Substitutions in an antibody Fv against a MarR-type protein

The target is an HTH marR-type domain-containing protein: MLEPRQLNETDREILEFMARDGGRVTPSWVAEETDNKRAYVSQRLKRLKEHAHIEQPHRGLWVLVDDPREADDE

The starting Fv, with heavy (HC) and light (LC) chains each numbered sequentially: VH: QVQLQQSGAELARPGASVKLSCKATGYTFTRYPIQWVKQRPGQGMEWIGAISPRSGSTRYTQKFKGKATLTADKSSSTAFMQLRSLASEDSAVYYCARVDYGYRRGGSNYWGQGTTLTVSS VL: QAVVTQESALTTSPGETVTLTCRSSTGAVDVFNYVNWVQEKPDHLFTGLIGGTSNRLPGVPARFSGSLIGDKAALTITGAQTEDEAIYFCALTDRGLTVFGGGTKLTVL

The two are predicted to dock like this:
């Protein structure tokens, strides 16, 4: 599990976009929305998955499982 | 137990503004968006928009841009919807509901009890 | 803006299986968007049934299931009960915007 301080700005943008969009995203949607390269977004998504914060149930689809950002603004 | 408690009925005049509230209890307010829905007889359900309480980020259906403003106060765990330039077509029951991303650990789609707004001259 | 279409009314009998559908005007309902199903009973009593297209919410009877059938989302009630007589709304969410269908009035005779 990542601690909030271990998240970079791109991680936080990805998580905010996922939370807003019902927890389901594609790398292309995130890259377009956050003005990032798709390859970089995919890299950050894989890191979030490695720490069990998101899952990939289908090729090209990522879903939020456990948001590592500060819940009550910790 | 998750609960969304909405503010009481409102009576307003055309051209006025109103601010409706939705207080959340029983869960961490910042983890889930709050959506707002309008229900009029014969019109079914209209989705107004949603707010992420963590960031204040909002989304609106085009019809409600400029009509509705969604805000959230983390300290009181309360979401708000302001409706401006009220007209008779704004008379409806307004619901807040928690948007659950529904996956694995998902909570429930919890609804407030509704707030009736009547706009009359 | 998408238009979400549901059957206006369906009639079934206790013990029968009934399927309600939810279709979008803008494209297929698939794994890249999602549908919630909500039951409305008299006196504006709303109960969530299905989230994320297929995930039964806690406390919802096992006879309710959500799925994709072709390019539509579906709510299936396997072994309908008289208390299932209600209006069923689907709500399609795509990229953070949600559209409700018109609702299906289910009559159980």
């Amino acid at each position: 599990m990542l601690e909030p301080r271990q998240l970079n700005e791109t991680d936080r943008e990805i998580l905010e976009f996922m939370a807003r969009d019902g927890g389901r995203v594609t790398p292309s949607w995130v890259a377009e929305e956050t003005d990032n390269k798709r390859a970089y977004v995919s890299q950050r998504l894989k890191r979030l998955k490695e720490h069990a914060h998101i899952e990939q149930p289908h090729r090209g689809l990522w879903v939020l499982v456990d948001d590592p950002r500060e819940a009550d603004d910790e | 137990q998750v609960q969304l408690q909405q503010s009481g009925a409102e009576l307003a005049r055309p051209g006025a503004s109103v601010k409706l509230s939705c207080k959340a209890t029983g869960y961490t307010f910042t983890r889930y968006p709050i959506q707002w829905v309008k229900q009029r007889p014969g019109q079914g359900m209209e989705w107004i928009g949603a707010i992420s309480p963590r960031s204040g980020s909002t989304r609106y259906t085009q019809k409600f841009k400029g009509k509705a403003t969604l805000t959230a106060d983390k300290s009181s765990s309360t979401a708000f919807m302001q409706l401006r330039s009220l007209a008779s077509e704004d008379s409806a029951v307004y619901y807040c509901a928690r948007v659950d991303y529904g996956y694995r650990r998902g909570g429930s789609n919890y609804w407030g009890q509704g707030t009736t707004l009547t706009v009359s001259s | 803006q998408a238009v979400v279409t549901q059957e206006s009314a369906l009639t079934t009998s206790p013990g029968e299986t009934v399927t309600l559908t939810c279709r979008s005007s803008t494209g297929a309902v698939d794994v890249f968007n999602y549908v919630n199903w909500v039951q409305e009973k008299p006196d504006h009593l709303f109960t969530g049934l299905i989230g994320g297209t297929s995930n039964r919410l806690p406390g919802v009877p096992a006879r309710f299931s959500g799925s994709l059938i072709g390019d539509k989302a579906a709510l299936t009630i396997t072994g309908a009960q008289t208390e299932d007589e209600a209006i069923y709304f689907c709500a399609l969410t795509d990229r953070g915007l949600t559209v409700f269908g018109g609702g299906t009035k289910l009559t159980v005779l």

All structures and binding effects here are computed predictions, not measurements.

1. Q: Does the HC R59E variant bind the target better or worse than the starting design, our baseline? A: Worse; predicted binding drops. HC Arg59, in CDR-H2, forms a salt bridge with target Asp21 and lies against target Arg20 despite their shared charge. The variant cannot be placed reliably, but glutamate plausibly turns the attraction to Asp21 into repulsion. The baseline stands.

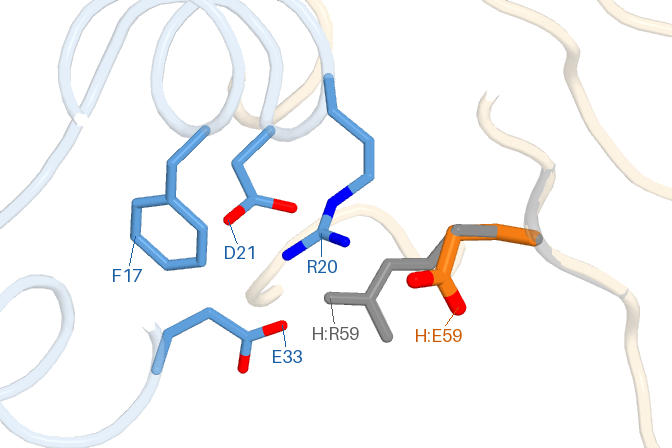
HC R59E overlaid on the baseline pose, with the old side chain gray, the new one orange, and target Phe17, Arg20, Asp21 and Glu33 blue. Dashes in these pictures mark polar contacts in a single prediction; some don't hold up in repeat predictions, and the text doesn't count them.

2. Q: Suppose we introduce LC G96Y. What happens to binding? A: It is predicted to decrease. LC Gly96, in CDR-L3, only grazes target Asp21, and the variant has no dependable bound structure. A ring may be too bulky here, or the loop may need glycine's backbone freedom. Glycine stays.

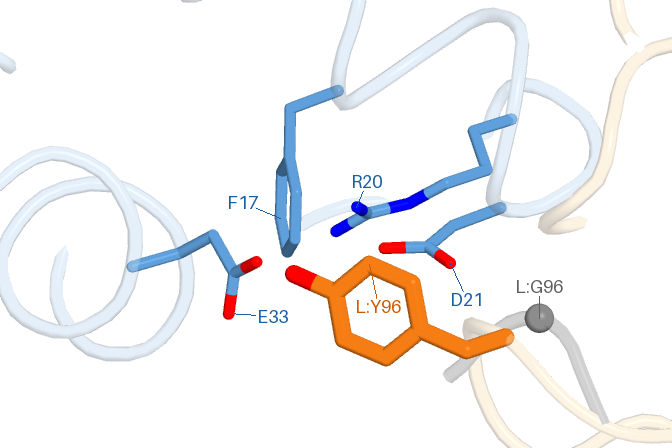
LC G96Y overlaid on the baseline pose, with target Phe17, Arg20, Asp21 and Glu33.

3. Q: Hypothetically, would HC R104Y make this a worse binder or a better one? A: Worse, by prediction, so arginine remains. HC Arg104, in CDR-H3, has no lasting contact at this stage, and the variant's placement is uncertain, so contacts do not explain the result. Losing a positive charge near an acid-rich surface may contribute.

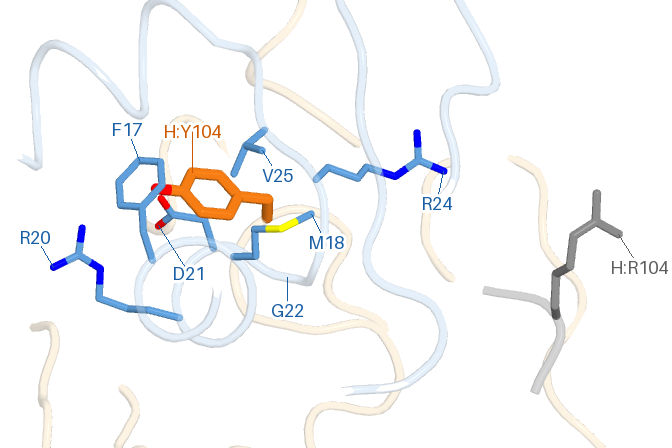
HC R104Y overlaid on the baseline pose, with target residues including Arg20, Asp21, Gly22 and Arg24.

4. Q: Is it true that HC R59H would leave binding unaffected? A: No, binding is expected to drop, and the baseline holds. No clear bound arrangement emerges. Histidine is shorter than arginine and mostly neutral, so, like glutamate, it probably cannot replace the salt bridge to target Asp21.

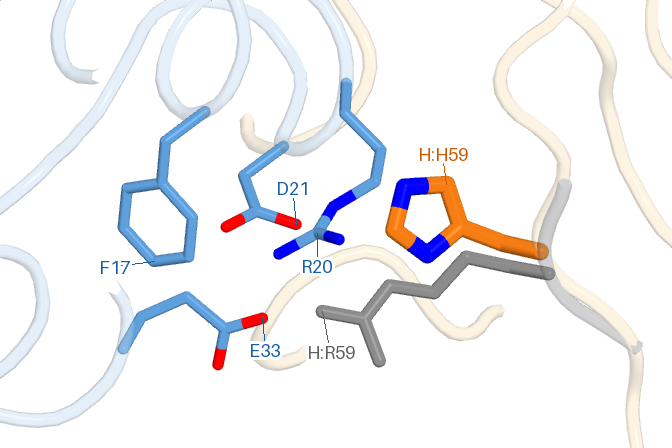
HC R59H overlaid on the baseline pose, with target Phe17, Arg20, Asp21 and Glu33.

5. Q: Does LC D94Y bind better or worse than the baseline? A: Better; modelled binding improves. LC Asp94, in CDR-L3, has no regular partner, whereas tyrosine rests against target Trp29. Pairing aromatic rings buries nonpolar surface, which likely helps. Elsewhere, HC Arg31 gains packing and a salt bridge with target Glu70, while HC Tyr101 loses contact with target Gly23 and Leu64. This variant becomes the baseline.

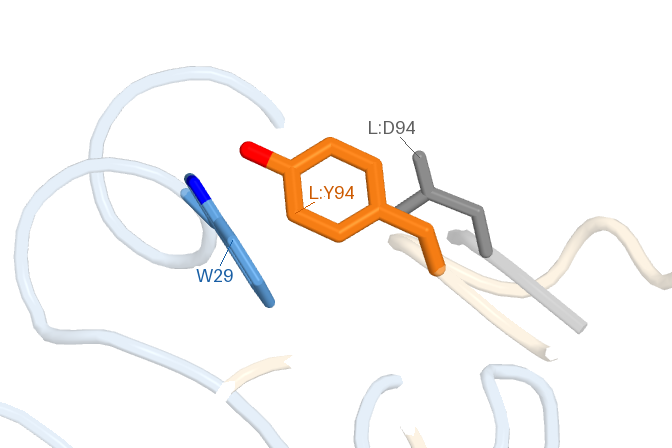
LC D94Y with target Trp29.

6. Q: What happens if we introduce HC V99I/LC R95K? A: Predicted binding decreases, and neither substitution is kept. HC Val99, in CDR-H3, makes no consistent target contact, while LC Arg95, in CDR-L3, lies against target Trp29 and forms a salt bridge with target Glu32. The variant cannot be positioned with confidence. Lysine lacks the flat guanidinium group that suits a tryptophan ring, but isoleucine could also disturb its own loop, and this step cannot separate the effects.

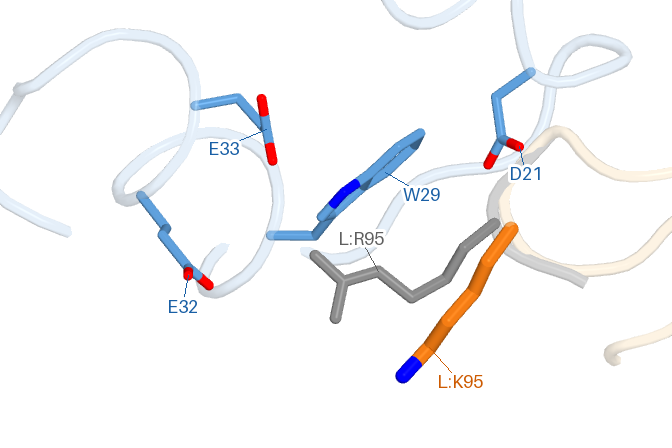
LC R95K with target Asp21, Trp29, Glu32 and Glu33.

7. Q: Would HC R54D/LC T93V make binding worse or better? A: Far worse, as computed, so the baseline is unchanged. HC Arg54, in CDR-H2, sits against the like-charged target Arg69, and LC Thr93, in CDR-L3, has no stable target contact. Aspartate looks complementary to Arg69, yet no reliable complex results. It may be repelled by target Glu16 and Glu70, or valine may unsettle CDR-L3; neither substitution is tested alone.

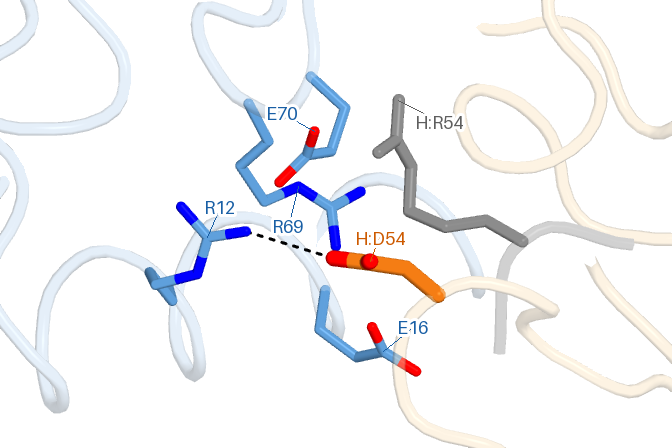
HC R54D with target Arg12, Glu16, Arg69 and Glu70.

8. Q: Would HC P33L leave binding as it is? A: No, predicted binding falls. HC Pro33, in CDR-H1, just brushes target Ala19, and where leucine would sit is unresolved. Proline's compact, rigid ring may help shape the loop, and it is retained.

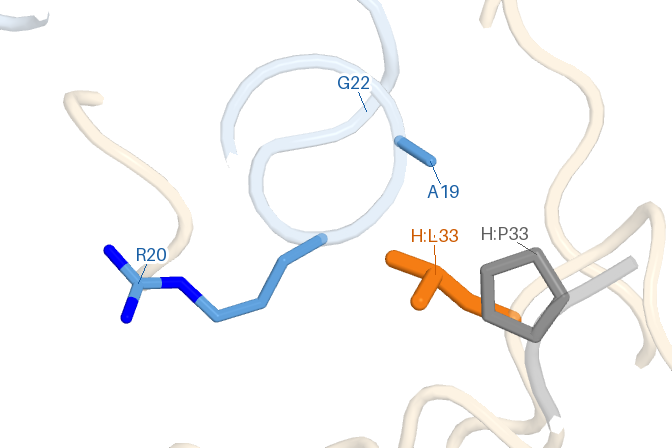
HC P33L with target Ala19, Arg20 and Gly22.

9. Q: Is HC S57N a better or worse binder than the baseline? A: Far worse; modelled binding drops sharply. HC Ser57, in CDR-H2, nestles against target Arg20, while the asparagine variant finds no convincing fit. There may be room only for a small side chain. Serine stays.

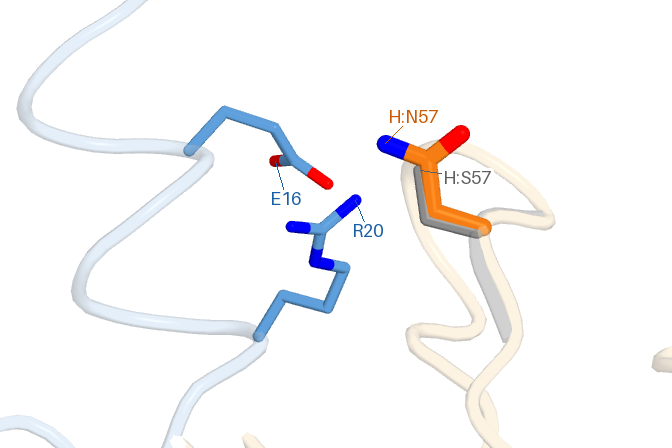
HC S57N overlaid on the baseline pose, with target Glu16 and Arg20.

10. Q: Suppose we make LC R95N. What does binding do? A: It decreases greatly in the prediction, so we keep arginine. The variant's contacts cannot be assigned, but a short, neutral asparagine probably neither covers target Trp29 nor pairs with target Glu32 as LC Arg95 does.

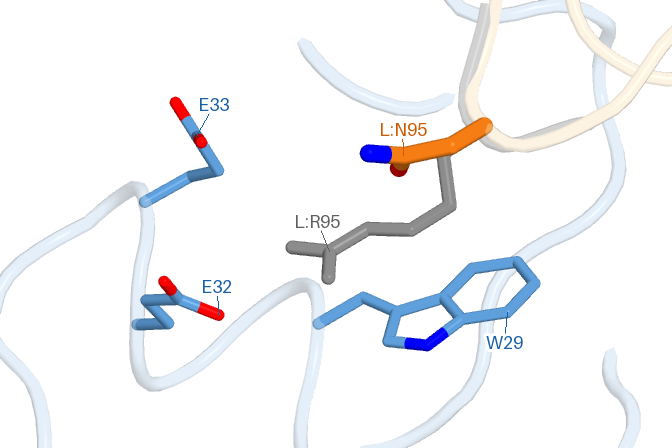
LC R95N overlaid on the baseline pose, with target Trp29, Glu32 and Glu33.

11. Q: Hypothetically, would HC S52L make binding worse or better? A: Better, by prediction. HC Ser52, in CDR-H2, hydrogen-bonds to target Glu16 in the starting design but hardly reaches it in the current baseline. Leucine settles against target Ala19 and Arg20, whose methyl group and hydrocarbon stem plausibly suit a nonpolar partner. The substitution joins the baseline.

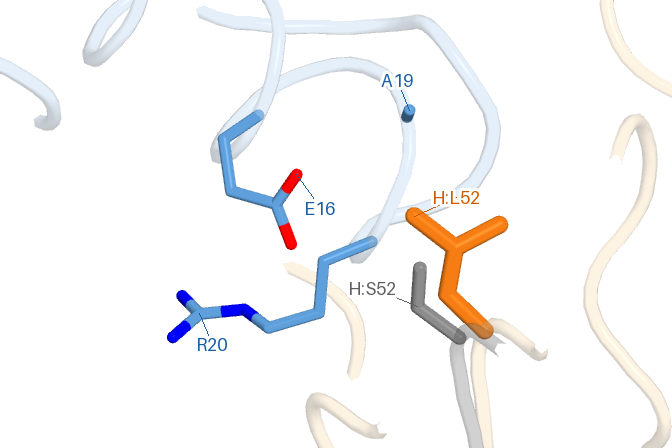
HC S52L with target Glu16, Ala19 and Arg20.

12. Q: Is it true that HC Y101F/G102L would leave binding unaffected? A: No, binding is expected to rise. In this baseline's CDR-H3, HC Tyr101 lies over target Gly22, Gly23 and Leu64, and HC Gly102 only skims Leu64. Afterwards, HC Phe101 covers target Arg20, Gly22 and Gly23, while HC Leu102 takes up the packing against Leu64. HC Arg31 trades its contacts with target Glu70 for packing against target Ala71. Fuller nonpolar coverage may explain the gain, though neither substitution can be credited alone. Both carry forward.

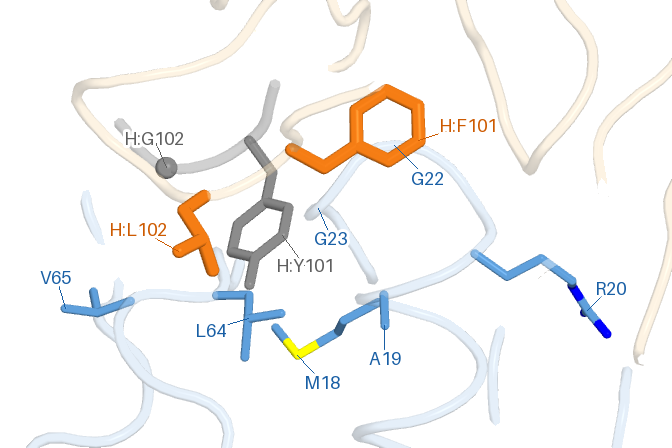
HC Y101F/G102L with target residues including Arg20, Gly22, Gly23 and Leu64.

13. Q: Does HC S57R bind better or worse than the baseline? A: Far worse; computed binding falls steeply, and serine is kept. HC Ser57 now touches target Glu16 and Arg20 only lightly, and the variant has no trustworthy placement. Arginine could repel Arg20, but neutral asparagine also fares badly, so size is the likelier common cause.

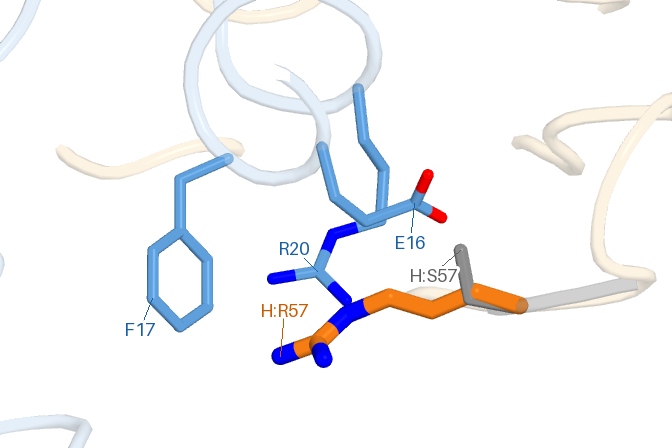
HC S57R overlaid on the baseline pose, with target Glu16, Phe17 and Arg20.

14. Q: What happens when we introduce HC L102N? A: Predicted binding increases. HC Leu102 leans on target Leu64, whereas asparagine meets target Val65 and hydrogen-bonds to its backbone. Even a nonpolar stretch offers polar backbone groups, and satisfying one may be the advantage. HC Thr28 and Thr30 also gain contact with target Asp73, and HC Arg31 shifts from target Ala71 back to Glu70. HC Arg54 loses a salt bridge to target Glu16, and LC Phe32 leaves target Trp29. This is the new baseline.

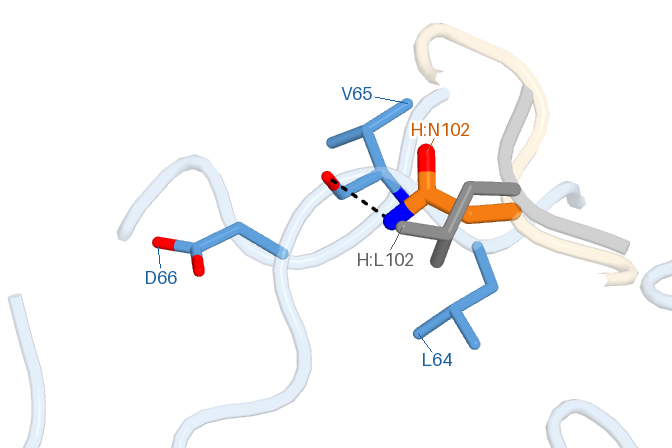
HC L102N with target Leu64, Val65 and Asp66.

15. Q: Would LC V31L make this a worse binder or a better one? A: Worse, as modelled. LC Val31, in CDR-L1, hydrogen-bonds through its backbone to target Arg24 and fits against target His58 and Leu61. Leucine keeps the bond and His58 but loses Leu61, suggesting that valine's compact shape fits better. HC Arg31 and Leu52 gain packing against target Asp73 and Ala19, respectively. However, HC Arg59 and Arg105 lose salt bridges to target Glu33 and Glu70, and HC Arg104 leaves target Val65. Valine stays.

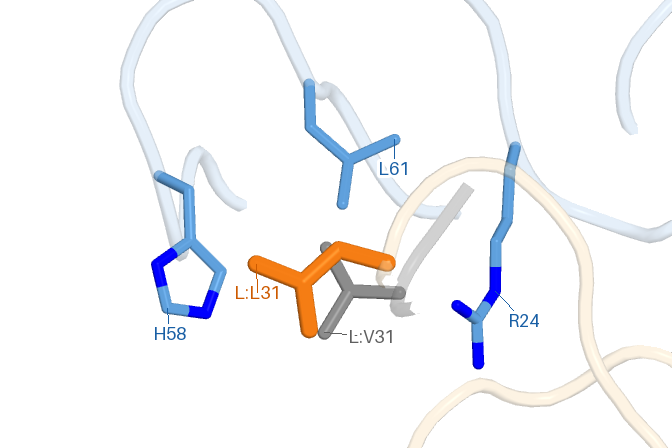
LC V31L with target Arg24, His58 and Leu61.

The best design overall comes from step 14, carries HC S52L/Y101F/G102N and LC D94Y, and is predicted to bind far better than the start: VH: QVQLQQSGAELARPGASVKLSCKATGYTFTRYPIQWVKQRPGQGMEWIGAILPRSGSTRYTQKFKGKATLTADKSSSTAFMQLRSLASEDSAVYYCARVDFNYRRGGSNYWGQGTTLTVSS VL: QAVVTQESALTTSPGETVTLTCRSSTGAVDVFNYVNWVQEKPDHLFTGLIGGTSNRLPGVPARFSGSLIGDKAALTITGAQTEDEAIYFCALTYRGLTVFGGGTKLTVL

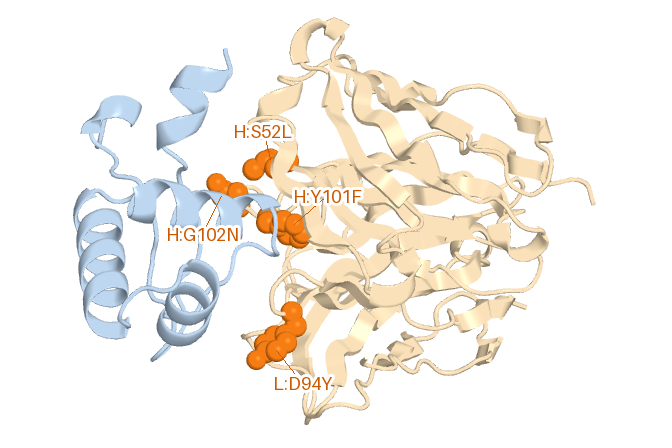
The whole final complex, with the target pale blue, the binder pale orange and side chains that differ from the start as orange spheres.

What does this target want from a binder? Around target Arg20 to Gly22, the predictions favor nonpolar packing from HC Pro33, Leu52 and Phe101, with small polar HC Ser55 and Ser57 bonding to target Glu16. Along target Val63 to Val65, they favor an amide at HC 102 and the ring of HC Tyr103, both residues combining packing with hydrogen bonds to the target's backbone.

They also favor arginines facing the target's acids: in the confidently modelled final interface, HC Arg59 pairs with Asp21 and Glu33, HC Arg31 and Arg105 with Glu70, HC Arg54 with Asp73, and HC Arg104 with Glu55. Compact LC Val31 and aromatic LC Phe32 and Tyr34 cover target Arg24, Thr26, His58 and Leu61, while LC Arg95 covers target Trp29. Tyrosine is preferred to aspartate at LC 94, although its contact with Trp29 is not evident in the final complex.

The predictions argue against removing the positive charge at HC 59, HC 104 or LC 95, and against adding bulk at HC 33, LC 31, LC 96 and especially HC 57.